# Fitting a minibinder to ribonuclease VapC

This site on ribonuclease VapC from Thermoprotei poses a problem of mixed chemistry. Leucines, an isoleucine and a proline share its helices and loops with acidic, basic and polar side chains, so a binder has to cover nonpolar surface while leaving the polar groups either a partner or access to water.

Target sequence: MLIESDVLIAHLKTEDRLKEESEKLLLKIAKGELSVIVSREAIHEIYYVLRNMNLSVQEILDKIGALKSIPNIEWIPTTIDIDLLALALMSQYNITSIFDAYHAATCLIYDKEKAIISTDHIYDKIPGIKRIDPKDIV

The starting minibinder, 85 residues long: SRKKQNERLLEKLYDRLKAAEPKTSEQFLEHFKAFVKEQGLDPEDPQDAKTVVYILEAMSGIFGFKYTAKELEELFQETIAVVAQ

This is the structural model for those sequences.
Amino acid sequence: MLIESDVLIAHLKTEDRLKEESEKLLLKIAKGELSVIVSREAIHEIYYVLRNMNLSVQEILDKIGALKSIPNIEWIPTTIDIDLLALALMSQYNITSIFDAYHAATCLIYDKEKAIISTDHIYDKIPGIKRIDPKDIV
Amino acid sequence: SRKKQNERLLEKLYDRLKAAEPKTSEQFLEHFKAFVKEQGLDPEDPQDAKTVVYILEAMSGIFGFKYTAKELEELFQETIAVVAQ
């Protein structure tokens, strides 16, 4: 399963409705009850979220390093095939967020289950992707 | 088994850290060091050292605290000194 950025980082936010679900999901991953993939492009999305929280570049580096240290997460490098598929999905399904498109494209190419852990219903529009609410896993 | 022990340790440590609500890396590490000592983990045992790194890395990621290699080394040296007493 692929985990999208908003679910992955909700635990780092002061007030987020997904904070507890994110923490419990990451605990399941650390225990080896679930293995996930993440799009490496998620780092750019995470950067902007943390900058908007007034974190310095050094603090952001520390938070990303902490995320990377969690066991049973595979960070998928971006290839030109992912880039082209992401843009095709944006065009075909009228996806306005480039980050949503990169999550979907990475999932379709690299995830065996073609499943995305997210609360964003945009993924329901994409044939071949199964969206799983984090509440249904934790 | 080691996998089941690690799962139980992660659950216990998560509950401890959730209740403590550490705000800084120093506060997080103090709770972590106390947990390691309370669980009787021996840093001179290679398998216990591996367990300590595993649960540290998992919980640092979950709670958003990064540790340097120096901080990790200091953790093991401090724990070794306590056990030797």

All structures and binding effects here are model predictions, and experiments might show something different. Each candidate carries one mutation in the binder and is compared with the template, meaning the best design so far.

## 1. Tyrosine in place of Ile62

Ile62, on binder helix 3, rests against the target's Glu23, Leu26 and Leu27 and makes a backbone hydrogen bond to its His11. With tyrosine here, predicted affinity is lower. The candidate cannot be placed reliably on the target, so its contacts are unknown, but the ring may be too bulky for this spot.

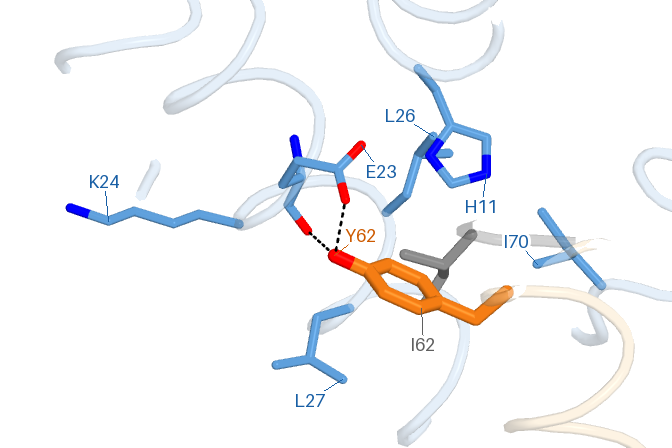
Tyrosine (orange) in place of Ile62 (gray), with target residues in blue, including His11, Glu23, Leu26 and Leu27. Throughout, dashed lines are the polar contacts of just the one model drawn; the discussion ignores those that don't recur across predictions.

## 2. Methionine in place of Lys18

Lys18, on binder helix 1, forms a salt bridge with target Glu23. Computed binding goes down with methionine, and no dependable arrangement of the complex emerges. Methionine has similar reach but no charge, so losing the ion pair is the likely cost.

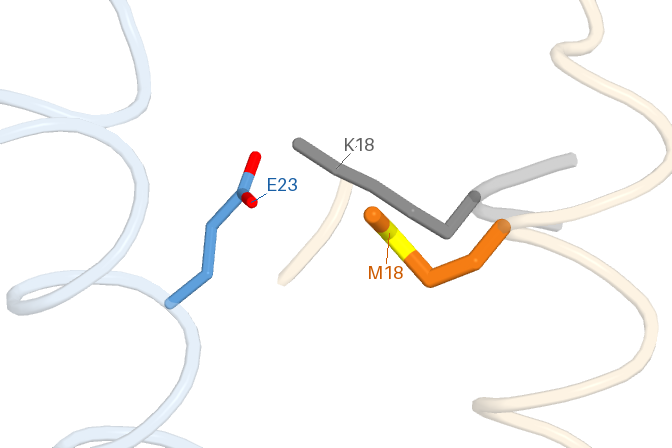
Methionine in place of Lys18, beside target Glu23.

## 3. Tyrosine in place of Lys66

Lys66 sits in the binder loop after helix 3 and lies against the target's Asp62 and Gly65. Predicted binding is much stronger with tyrosine, and this candidate becomes the template.

The tyrosine touches the same residues. Nearby, binder Gly61 moves its backbone hydrogen bond from target His11 to target Ser69, binder Gly64 loses its bond to target Lys63, and binder Glu57 stops leaning on target Ser69. Glycine leaves a helix surface exposed, and a flat ring plausibly covers the patch at target Gly65 better than a flexible lysine does.

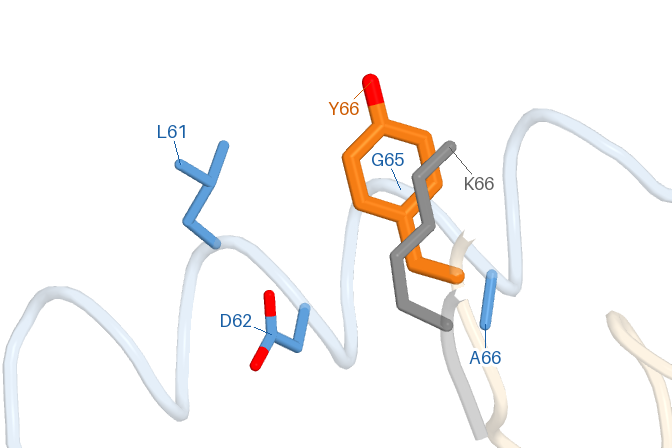
Tyrosine in place of Lys66, with target Leu61, Asp62, Gly65 and Ala66.

## 4. Isoleucine in place of Ala58

Ala58, on binder helix 3, meets target Pro71. Isoleucine is computed to be strongly unfavorable.

It reaches target Ala30 as well as Pro71, and binder Gly64 regains its bond to target Lys63. However, the binder's Leu10 and Tyr54 lose their contacts with target Ala30, and its Glu11 no longer rests against target Lys31. The branched side chain probably wedges its neighbors away from the target.

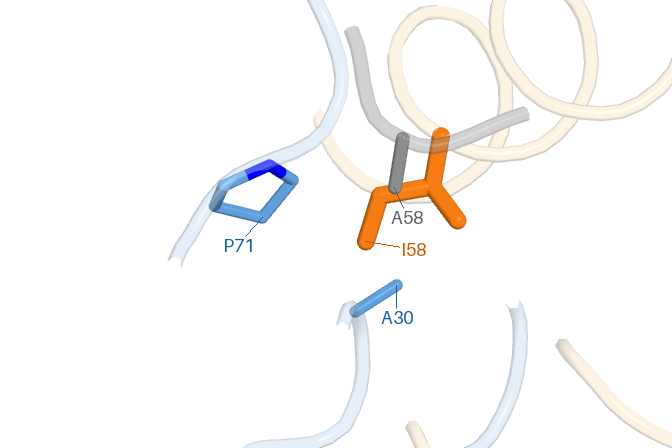
Isoleucine in place of Ala58, near target Ala30 and Pro71.

## 5. Valine in place of Tyr14

From binder helix 1, Tyr14 hydrogen bonds to target Glu23 and lies against both that residue and target Leu27. Valine sends computed binding sharply down, leaving the binder's position uncertain. A short side chain without a hydroxyl presumably does neither of the tyrosine's jobs.

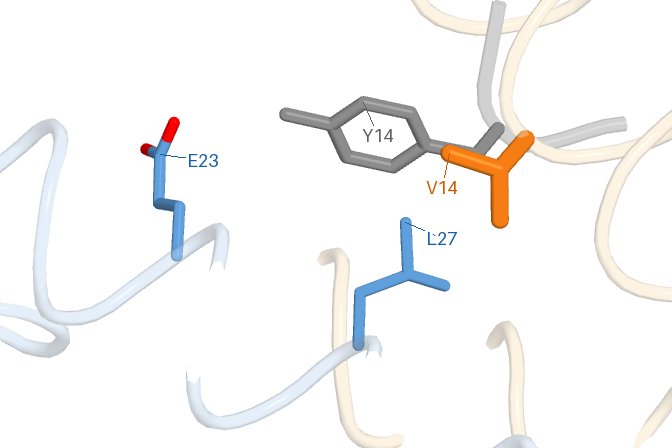
Valine in place of Tyr14, with target Glu23 and Leu27.

## 6. Valine in place of Ile62

In the current template, binder Ile62 contacts the target's Leu26 and Leu27 and keeps its backbone bond to target His11. Predicted binding is weaker with valine. The backbone bond survives, but the leucine contacts disappear, and binder Leu10 loses touch with target Ala30. Isoleucine's extra carbon seems necessary to reach this nonpolar patch.

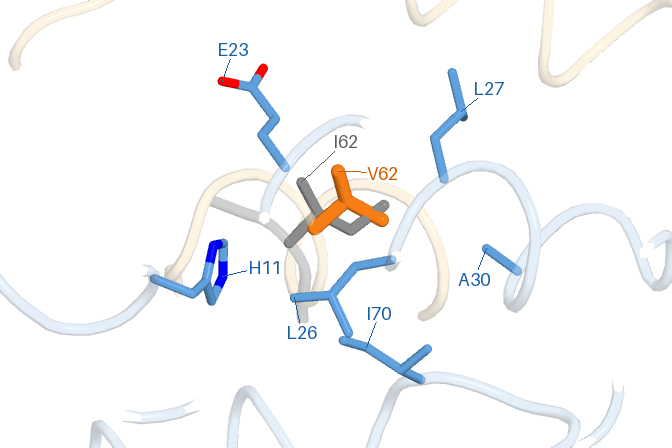
Valine in place of Ile62, among target residues including His11, Leu26, Leu27 and Ile70.

## 7. Alanine in place of Glu7

Glu7, on binder helix 1, touches target Lys31 and sits near the like charge of target Glu33. Predicted affinity is higher with alanine, so the mutation joins the template.

Alanine still touches target Lys31, and binder Tyr54 gains a hydrogen bond to target Asn72. Binder Glu11 no longer sits close to target Glu33 or presses against Lys31. Reduced repulsion between acidic groups is a reasonable explanation.

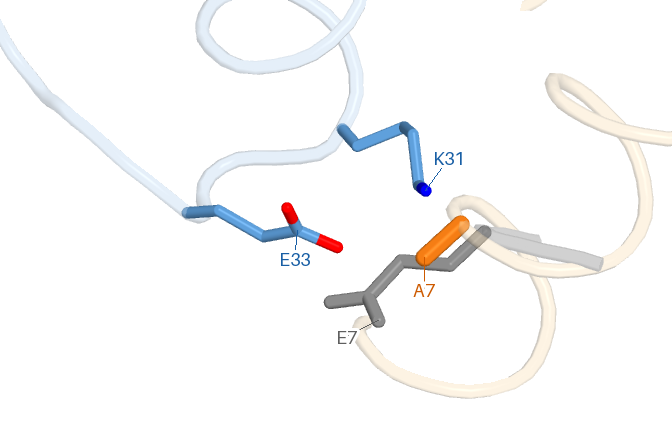
Alanine in place of Glu7, with target Lys31 and Glu33.

## 8. Asparagine in place of Glu57

Glu57, on binder helix 3, makes a backbone hydrogen bond to target Ser69. The mutation to asparagine is computed to be unfavorable. Asparagine keeps the bond and also settles against that serine, while binder Ile62 loses a contact with target Ile70. That loss may contribute, but the local contacts do not explain the decline.

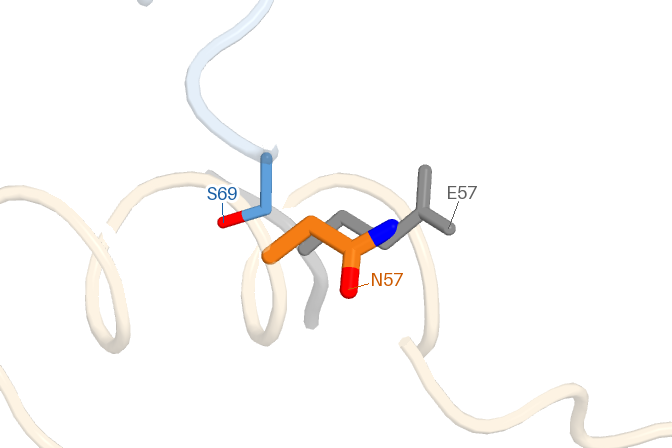
Asparagine in place of Glu57, next to target Ser69.

## 9. Lysine in place of Leu72

Leu72 belongs to binder helix 4 and has no lasting contact with the target. Computed binding goes up with lysine, and the mutation is carried forward. Lysine has no consistent target partner either, so contacts cannot account for the gain. An effect on overall charge or on the binder's own fold is possible.

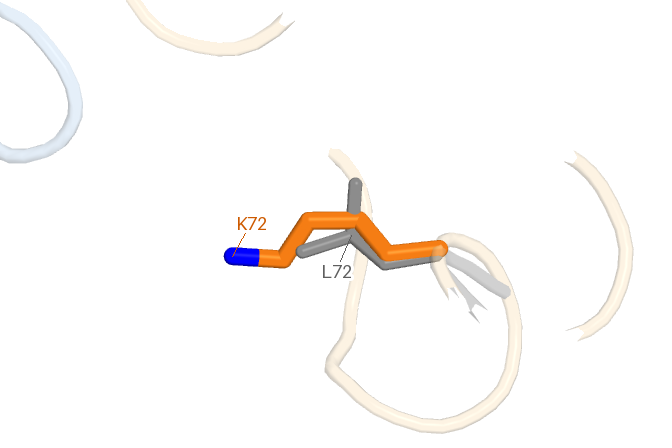
Lysine in place of Leu72, with no target residue close enough to draw.

## 10. Lysine in place of Tyr14

Binder Tyr14 still spans the target's Glu23 and Leu27, hydrogen bonding to the glutamate. With lysine, predicted affinity is far lower.

Although lysine could in principle pair with glutamate, it finds no stable contact, and the binder shifts on the target. Taken with the valine result, this suggests that the position depends on a broad ring with a polar tip.

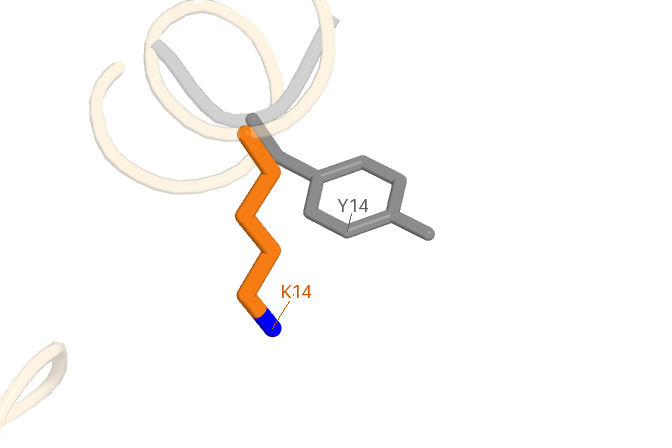
Lysine in place of Tyr14, with the old binder laid onto the new pose and no target residue near enough to draw.

## 11. Leucine in place of Ala58

The methyl group of binder Ala58 sits against target Pro71. Leucine makes predicted binding much weaker, and the complex has no trustworthy geometry. Since leucine and isoleucine branch differently yet both fare badly, size is the likely problem.

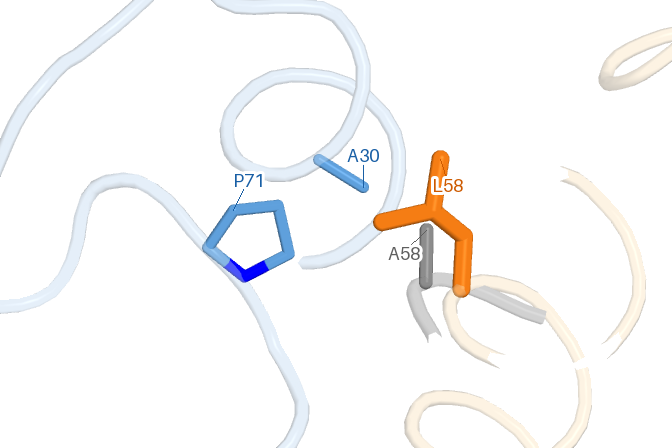
Leucine in place of Ala58, with target Ala30 and Pro71.

## 12. Methionine in place of Leu10

Leu10, on binder helix 1, covers the target's Ala30 and Lys31. Computed binding goes down with methionine. The same target residues remain in contact, so the cause is not evident, though a more flexible chain may fit less snugly or cost more to hold still.

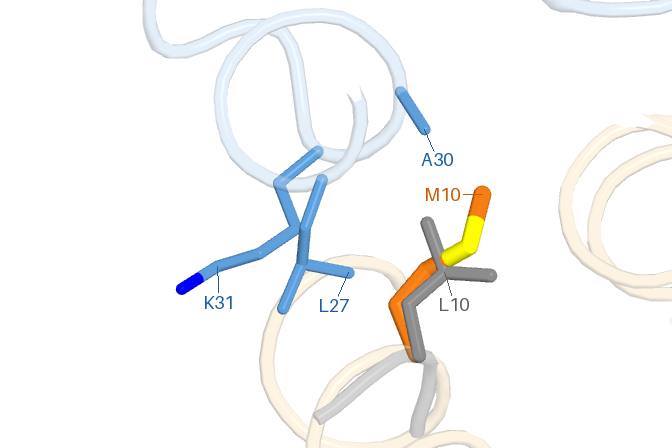
Methionine in place of Leu10, near target Leu27, Ala30 and Lys31.

## 13. Tyrosine in place of Leu10

This candidate puts an aromatic ring where binder Leu10 meets target Ala30 and Lys31. It is computed to be highly unfavorable.

Tyrosine keeps only the contact with target Lys31. Binder Glu11 comes to rest against that lysine as binder Ala7 leaves it, and binder Tyr14 stops lying against target Glu23. The larger ring appears to disturb the seating of helix 1.

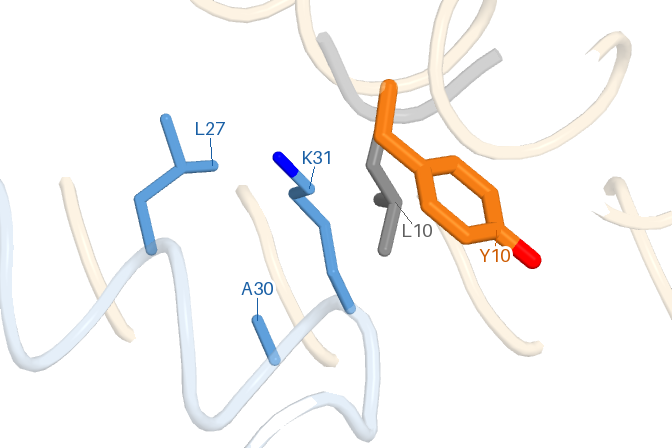
Tyrosine in place of Leu10, with target Leu27, Ala30 and Lys31.

## 14. Phenylalanine in place of Gly64

Gly64, in the binder loop, only grazes target Ala66. Predicted affinity is much lower with phenylalanine.

The ring contacts the target's His11, Leu12, Ala66 and Leu67, so added contact is a poor guide here. Glycine allows backbone angles that strain other residues, and the loop may need that freedom. The ring could also simply be crowded.

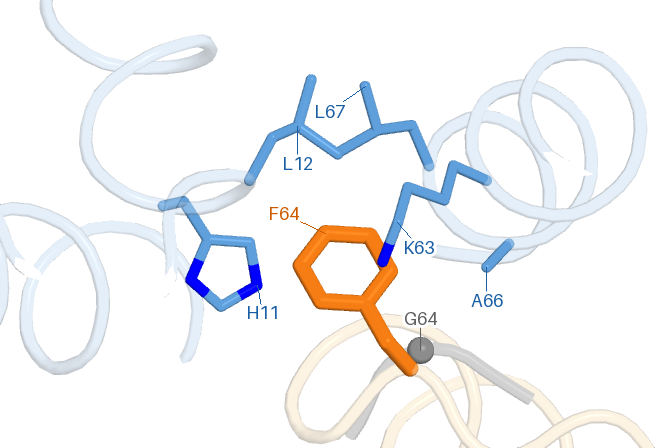
Phenylalanine in place of Gly64, among target His11, Leu12, Lys63, Ala66 and Leu67.

## 15. Lysine in place of Ile62

Binder Ile62 now nestles against the target's Leu26, Leu27 and Ile70, with its backbone bonded to target His11. Computed binding goes down steeply with lysine, and no reliable placement is found. Burying a charge among nonpolar side chains probably costs too much in lost hydration.

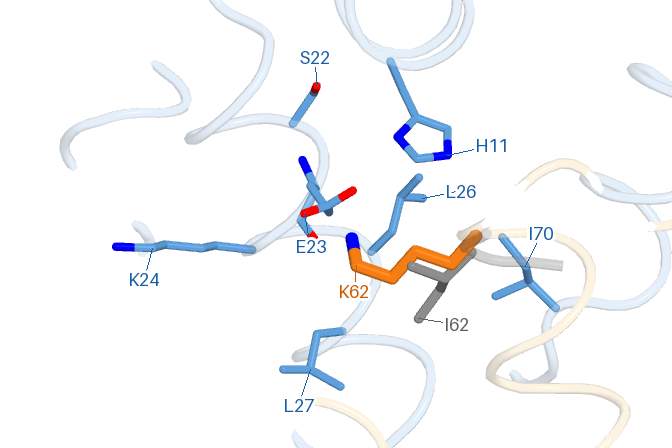
Lysine in place of Ile62, laid onto the earlier design's pose, with target residues including His11, Leu26, Leu27 and Ile70.

## 16. Lysine in place of Ala19

Ala19, on binder helix 1, makes no persistent contact with the target. Predicted affinity is essentially unchanged with lysine, and the template keeps its alanine. The lysine also stays clear of the target, and the result suggests that extra positive charge does not help at every position.

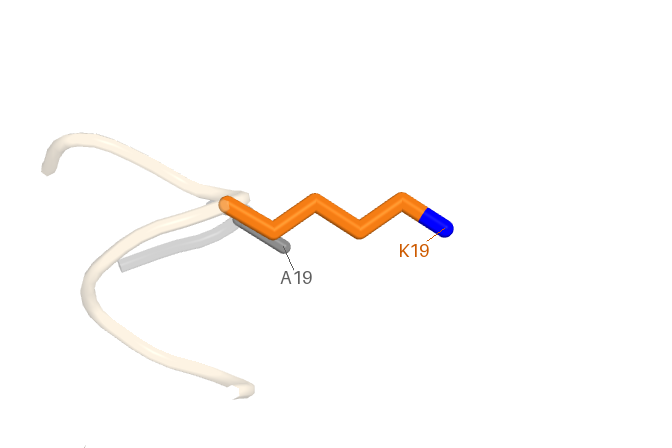
Lysine in place of Ala19, with no target residue within drawing range.

## The best design and what the target asks for

The best design has alanine in place of Glu7, tyrosine in place of Lys66 and lysine in place of Leu72. Its interface is modelled with confidence, and its predicted binding is much stronger than that of the starting design.

Final sequence: SRKKQNARLLEKLYDRLKAAEPKTSEQFLEHFKAFVKEQGLDPEDPQDAKTVVYILEAMSGIFGFYYTAKEKEELFQETIAVVAQ

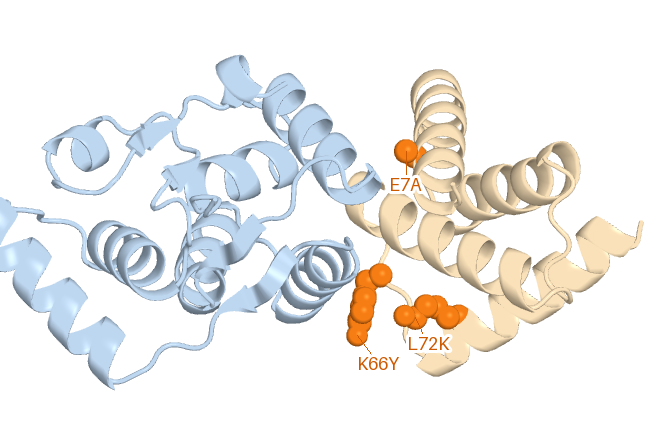
The whole final complex, with the target pale blue, the binder pale orange and side chains that differ from the start as orange spheres.

The predictions favor an interface carried by binder helices 1 and 3 and the following loop. On helix 1, they favor leucine at position 10 over target Ala30 and Lys31, tyrosine at 14 across target Glu23 and Leu27, and lysine at 18 paired with target Glu23. A small neutral residue suits position 7, near target Glu33.

On helix 3, they favor alanine at 58 against target Pro71 and isoleucine at 62 against target Leu26, Leu27 and Ile70. The loop does best with glycine at 64 and tyrosine at 66, the latter covering target Asp62 and Gly65. Away from the interface, lysine is preferred to leucine at 72 for unclear reasons. Binder Glu11 adds a salt bridge, and binder Tyr54 and Gly61 add hydrogen bonds, although no candidate tests them.

The predictions argue against extra bulk at binder positions 10, 58 and 64, and against a shorter, aromatic or charged residue at 62. They also disfavor methionine at 10, asparagine at 57, and giving up either the tyrosine or the lysine that holds target Glu23.